# Redesigning a minibinder for a phosphotransferase IIA subunit

Our target was the lactose/cellobiose-specific IIA subunit of the phosphotransferase system (PTS) from Bacillales.

Target sequence: MPFFFPQVGEKEWVQLKAISNYTYLVTRTARQIREKKRRGDGMEYVEKIMTLIANSGEARSKAMEAIQVAKTNDFIAAKKMLQEASDVLRMAHKIQTGLIQEEAGGSKQEITILMIHAQDHLMNAMTVKDLAAEFIELYEVNKK

Starting binder: SAVQDDLAEQLAKDYLAGYKRLNPGISPEEAKRVYEEQAEAFKSAFKNEDFEALVALIFNMPP

This is the structural model for those sequences.
Amino acid sequence: MPFFFPQVGEKEWVQLKAISNYTYLVTRTARQIREKKRRGDGMEYVEKIMTLIANSGEARSKAMEAIQVAKTNDFIAAKKMLQEASDVLRMAHKIQTGLIQEEAGGSKQEITILMIHAQDHLMNAMTVKDLAAEFIELYEVNKK
Amino acid sequence: SAVQDDLAEQLAKDYLAGYKRLNPGISPEEAKRVYEEQAEAFKSAFKNEDFEALVALIFNMPP
């Protein structure tokens, strides 16, 4: 089923401007990846970034599901799922640390917007995991 | 490669999870189609070393 956009006017102008800025960011970021001279392999860099994002998303999903499991009073399963989320986050953090050390190894560090975006996913997943731990404890304390 | 295919599928699952958060009423059929479209997009971009496509796909991932 087709999507209908807002009426032509101020909203459409804002959408067109956003698309132009988006294309610029994508093109600049792709150029930066191609210019990763330290390894000579921009694809390996992108794969590490995407693995960082994917592991962060998996951990976030597991943490949220752990809260749902705790609602059913299965605290053993909920805590196991939360531990799994923590293990995935530890692996993701290790990738992030490696990427930072590689980018800092030259005389001039160049951070991509892609790396910044990946770090946002990681930090959000860590926060969700920490809050999920508190929710599981809250449900457990309130159980009769 | 098999590693890239597994990564593409994992990213598509993450995309779908975020998509469902923004669109909670979607049908299972639409969810399957969204997943398959994203997985294929990532696989194609990896295979072609299409950095513009890879960057765009990452930027379009729902929170």

Every structure and binding change I describe was predicted by computation, and none was measured.

## R21K

Let's begin in the binder's first helix, where Arg21 sat near the target's Arg60, positive beside positive. With lysine there, predicted affinity was lower than for the starting design, our template. Lys21 stayed near Arg60, so the like charges remained, but that didn't explain the decline.

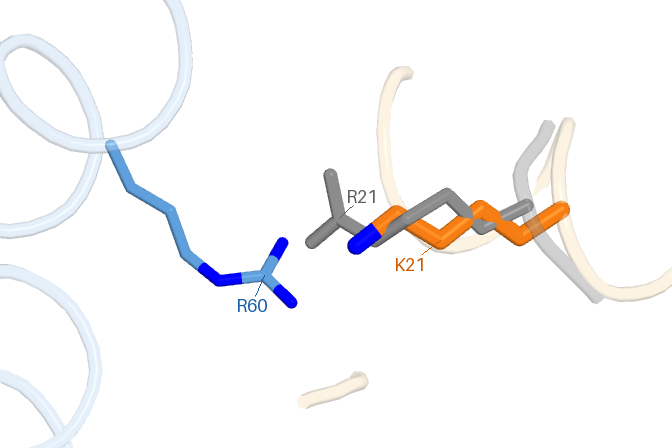
R21K beside target Arg60, with the old side chain gray, the new one orange and target residues blue. Only one of the repeated predictions is pictured each time, with dashes for its possible hydrogen bonds; a bond that most other predictions lack is treated as absent in the text.

## R21W

What about replacing that same arginine, beside target Arg60, with tryptophan? Predicted affinity was again lower. Trp21 found no stable partner, while binder Ile58 lost target Ile53 and binder Phe59 lost Tyr22 and Val26. Looser packing may have outweighed any relief from repulsion.

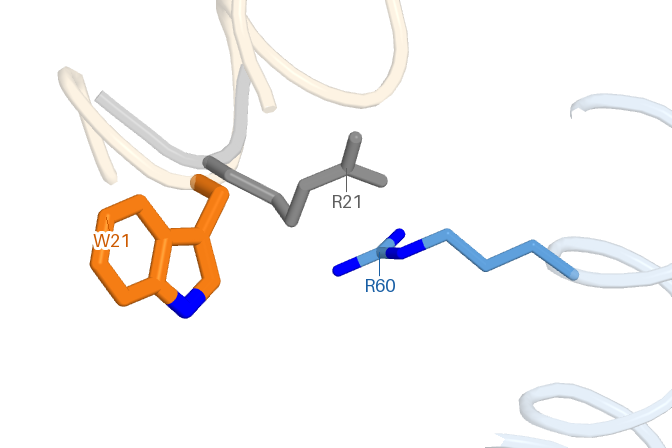
R21W and target Arg60.

## E52R and F59L

Now to the binder's third helix. Glu52 formed a salt bridge with target Arg34, and Phe59 nestled against Tyr22, Leu25, Val26, Ile113 and Leu114. With both replaced, predicted affinity was far lower, and the model couldn't place the binder reliably. Charge reversal or the missing ring could have been responsible.

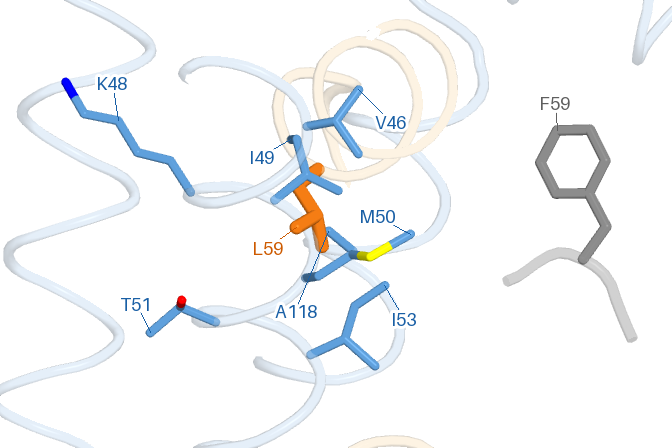
F59L, overlaid on the earlier pose, with target residues including Ile49, Met50 and Ile53.

## R21H, F51I and E52F

In the binder, Arg21 neighbored target Arg60, Phe51 lay among Ala30, Ile33, Arg34, Met43 and Val46, and Glu52 paired with Arg34. These substitutions gave lower predicted affinity. His21 had no consistent contact, Ile51 missed Arg34 and Val46, and Phe52 touched only Ala30. Both reduced packing and the lost salt bridge plausibly contributed.

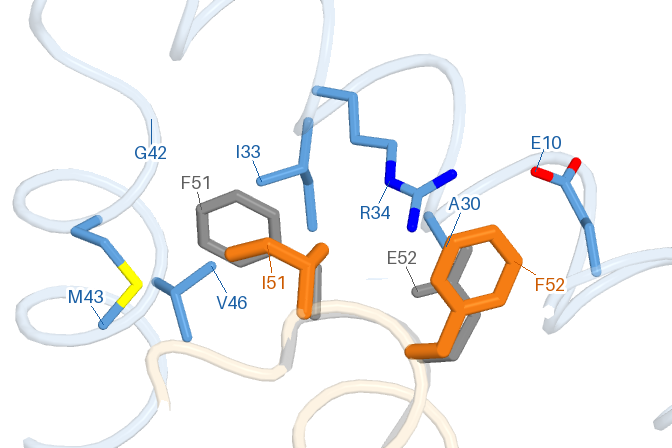
F51I and E52F near target Ala30, Ile33, Arg34, Met43 and Val46.

## Q10N and L54I

Binder Gln10 rested on target Ala54, and binder Leu54 on Met50. Predicted affinity came out lower for this design. The shorter Asn10 only grazed Ala54, and Ile54 met Val46 instead of Met50, so reach or shape may have mattered.

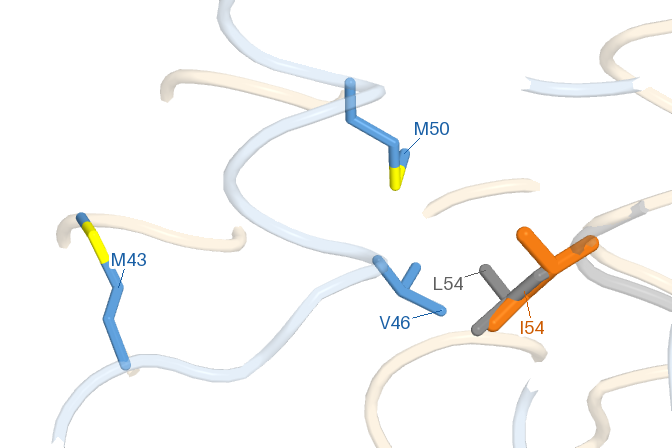
L54I with target Met43, Val46 and Met50.

## I58F

Binder Ile58 fitted against target Met50, Ile53, Leu114 and His117, and its backbone hydrogen-bonded to His117. Phenylalanine left predicted affinity lower. The ring kept those neighbors, but the hydrogen bond disappeared, as did binder Asn60's bond to target Tyr22 and binder Leu54's contact with Met50. The extra bulk probably nudged the helix.

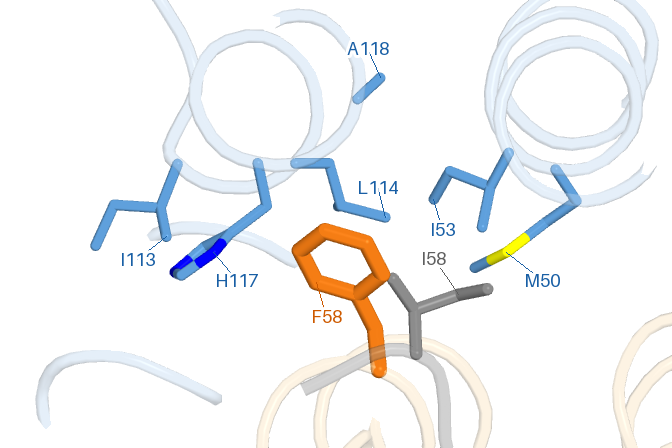
I58F among target Met50, Ile53, Leu114 and His117.

## E52Q and P63E

Binder Glu52 bridged to target Arg34, while the terminal Pro63 just brushed Arg60. After both substitutions, predicted affinity was much lower, with no dependable bound arrangement. Neutralizing Glu52 was a plausible cause, though it wasn't tested alone.

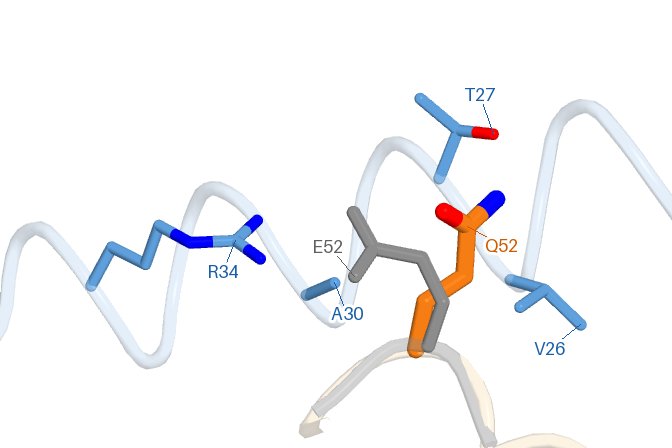
E52Q, overlaid on the earlier pose, near target Val26, Ala30 and Arg34.

## D14R

Back in the first helix, binder Asp14 lay against target Gly57. Arginine gave higher predicted affinity, and this design became the template. Curiously, Arg14 sat near the target's positive Arg60, so the contacts didn't explain the gain.

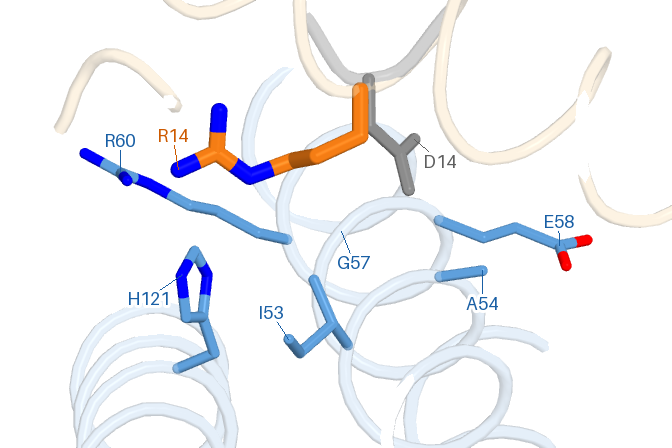
D14R near target Gly57, Glu58 and Arg60.

## F51L

In this template, binder Phe51 touched target Ala30, Ile33, Arg34, Lys37, Met43 and Val46. With leucine, predicted affinity was lower. Leu51 reached only Ile33 and Arg34, and although binder Leu54 picked up Met43 and Val46, this broad patch apparently suited the ring better.

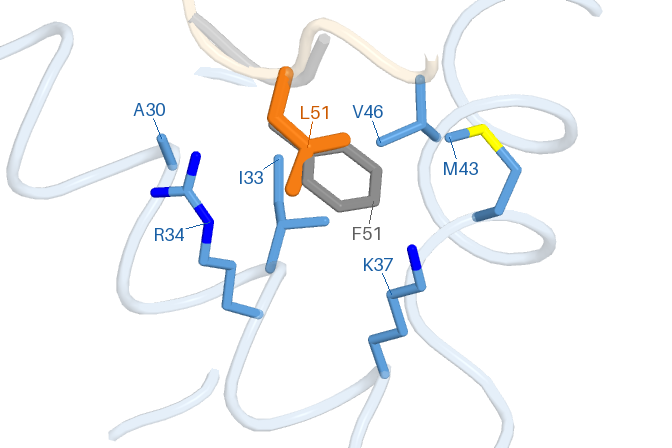
F51L with target Ala30, Ile33, Arg34, Lys37, Met43 and Val46.

## M61N

Met61, in the binder's tail, skimmed target Ile53 and His121. Predicted affinity was higher with asparagine, giving us a new template. Backbone hydrogen bonds now linked Asn61 with target His117 and His121, and binder Phe59 with His117. Binder Arg14 also bonded to target Ser61 and Gly57's backbone. The smaller polar residue may have let the tail settle against the histidines.

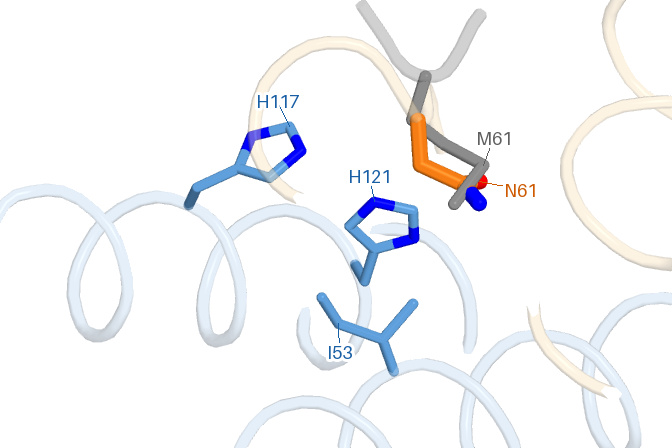
M61N beside target Ile53, His117 and His121.

## F42W, E49D and F59L

Binder Phe42, in the second helix, touched target Met50. Glu49, in the following loop, paired with Lys37, and Phe59 contacted Tyr22, Ile113 and His117. Changing all three left predicted affinity far lower and the binder's placement uncertain. F59L had appeared in an earlier steep decline, but never alone, so it remained only a suspect.

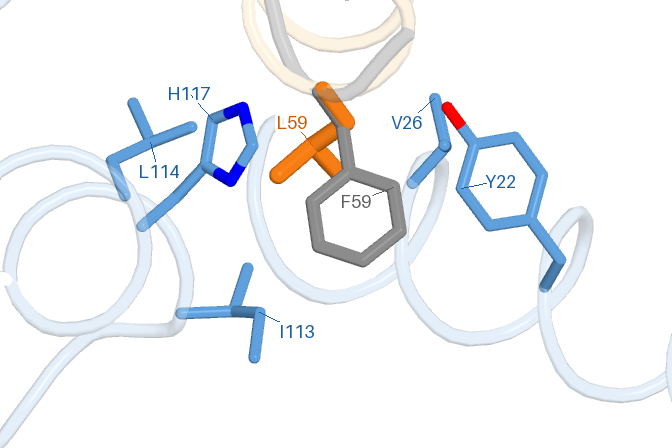
F59L with target Tyr22, Ile113, Leu114 and His117.

## R14F and E52K

Binder Arg14 hydrogen-bonded to target Gly57 and Ser61, and binder Glu52 paired with Arg34. This design had lower predicted affinity. Phe14 lay on Ala54, Gly57 and Glu58 without hydrogen bonds, Lys52 touched Thr27, and binder Glu49 lost Lys37. The missing salt bridges were a likely cost.

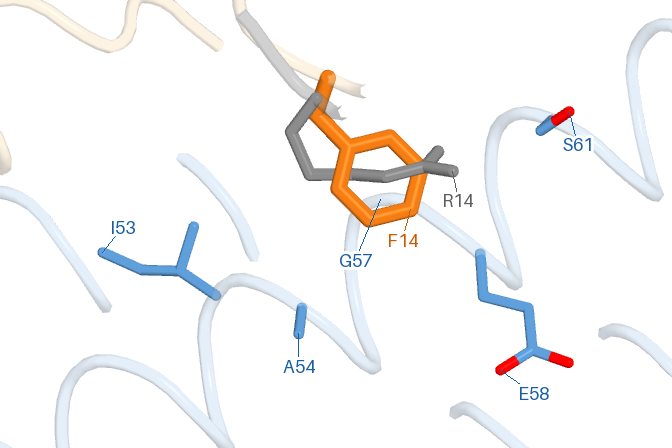
R14F near target Ala54, Gly57, Glu58 and Ser61.

## E49R and F51R

Binder Glu49 paired with target Lys37, and Phe51 covered the patch around Ile33 and Val46. With arginine at both positions, predicted affinity was far lower. The binder shifted: Arg49 formed a salt bridge with target Asp41, and Arg51 bonded to that residue's backbone, leaving Ala30, Ile33 and Arg34. The new polar contacts apparently couldn't replace the ring's packing.

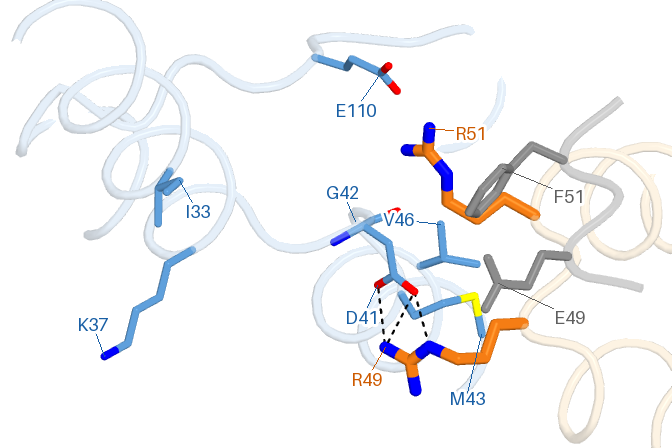
F51R and E49R near target Ile33, Lys37, Asp41, Met43 and Val46.

## R14E

Next came a charge reversal at binder Arg14, which bonded to target Gly57 and Ser61. Predicted affinity was essentially unchanged, and the template stayed. Glu14 merely grazed Ile53 and Gly57, suggesting that neither the positive charge nor those bonds were essential.

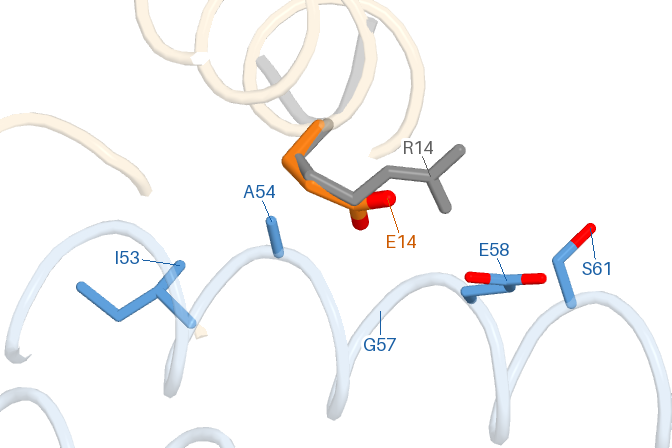
R14E with target Ile53, Gly57 and Ser61.

## L11E, E49Q and F59M

Binder Leu11 lay on target Met50 and Ile53, Glu49 paired with Lys37, and Phe59 touched Tyr22, Ile113 and His117. Together, these substitutions yielded lower predicted affinity. Glu11 lost Ile53, Gln49 kept a hydrogen bond to Lys37, and Met59 traded Tyr22 for Leu114. A charge against a nonpolar surface was one possible penalty.

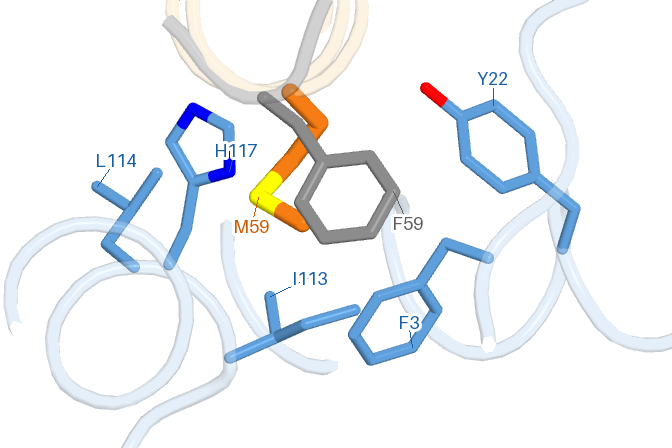
F59M with target Tyr22, Ile113, Leu114 and His117.

## L11A and P63R

Binder Leu11 covered target Met50 and Ile53, while Pro63 now rested on Asp120, His121 and Asn124. Predicted affinity was lower for this pair. Ala11 scarcely reached Met50, and Arg63 approached the target's Arg60. Lost packing, repulsion or both could have accounted for it.

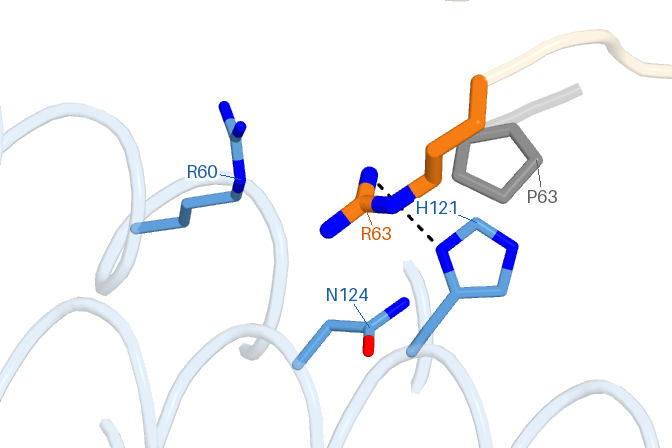
P63R near target Arg60, His121 and Asn124, with the old binder overlaid on the new pose.

## Q10R, L22R and F42L

Binder Gln10 touched target Ala54, Leu22 had no regular partner, and Phe42 touched Met50. Here predicted affinity was higher, and all three substitutions entered the template. Arg10 kept Ala54, hydrogen-bonded to Asn55 and formed a salt bridge with Glu58. Arg22 remained unengaged, and Leu42 hardly met Met50. Arg10 offered the clearest explanation, though no design isolated it.

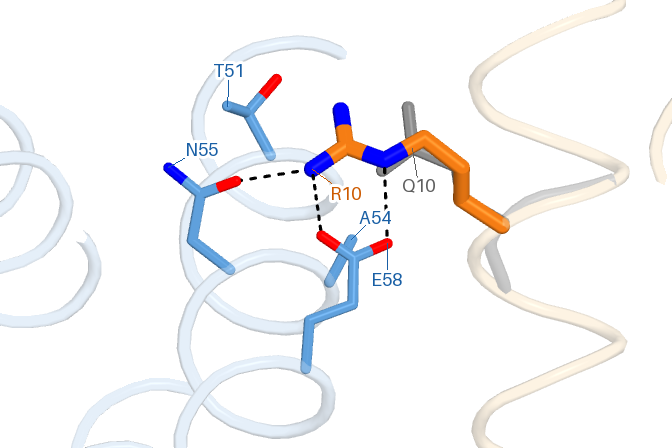
Q10R with target Ala54, Asn55 and Glu58.

## R14D and F46T

Binder Arg14 now touched target Gly57 and bonded to His121, close to Arg60. Binder Phe46 lay on Met43, Glu47 and Met50. The substitutions gave higher predicted affinity, and both were kept. Asp14 made only glancing contacts, Thr46 retained Met43, and binder Ile58 gained target Ile49. Relieved repulsion from Arg60 might have helped, but arginine had earlier beaten aspartate here, so the reason remained unclear.

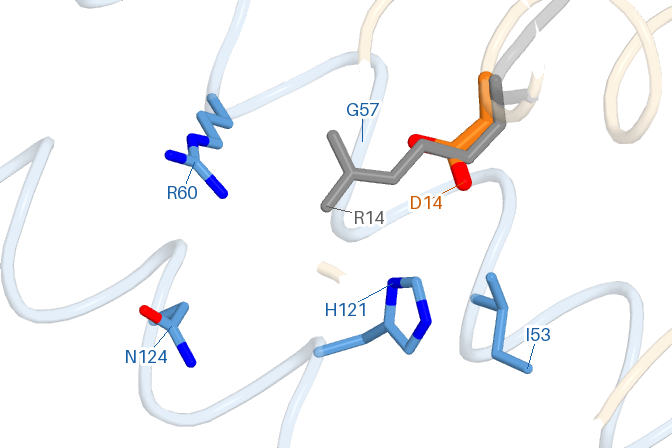
R14D near target Ile53, Gly57, Arg60 and His121.

## What this target wanted

That last design was the best overall, with a confidently modelled interface and far higher predicted affinity than the start. It carried Q10R, L22R, F42L, F46T and M61N, with position 14 back at aspartate.

Final binder: SAVQDDLAERLAKDYLAGYKRRNPGISPEEAKRVYEEQAEALKSATKNEDFEALVALIFNNPP

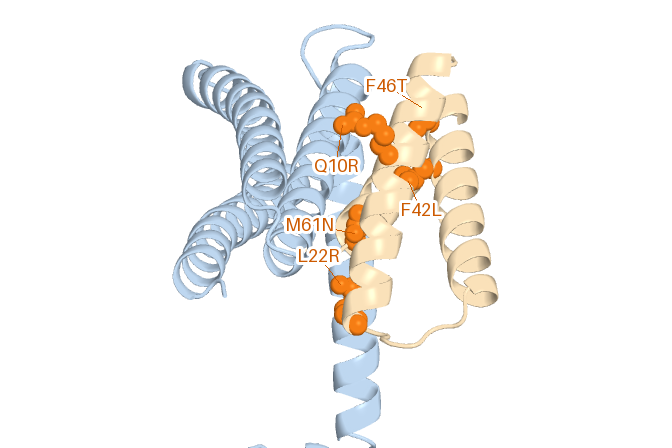
The final complex, with the target pale blue, the binder pale orange and side chains that differ from the start as orange spheres.

So what should you take away? The predictions favored a nonpolar core on the binder's third helix: an aromatic Phe51 against target Ile33, Met43 and Val46, and a compact Ile58 against Met50 and Leu114, bonded through its backbone to His117. Leu54, Val55 and Phe59 completed that face, and the first helix added Leu7 and Leu11 around target Met50.

Around this core, they favored an acidic Glu52 facing target Arg34, a long, positive Arg10 reaching Asn55 and Glu58, and a small, polar Asn61 beside His117 and His121. Of these, only Asn61 was tested alone. Binder position 14 accepted either charge, and positions 42 and 46 didn't need aromatic rings.

As for what to avoid, the predictions went against shrinking Phe51, enlarging Ile58, and putting lysine or tryptophan in place of Arg21. Designs that replaced the binder's Leu11, Glu52 or Phe59, or put arginine at 51 or 63, also had lower predicted affinity, though always alongside other substitutions.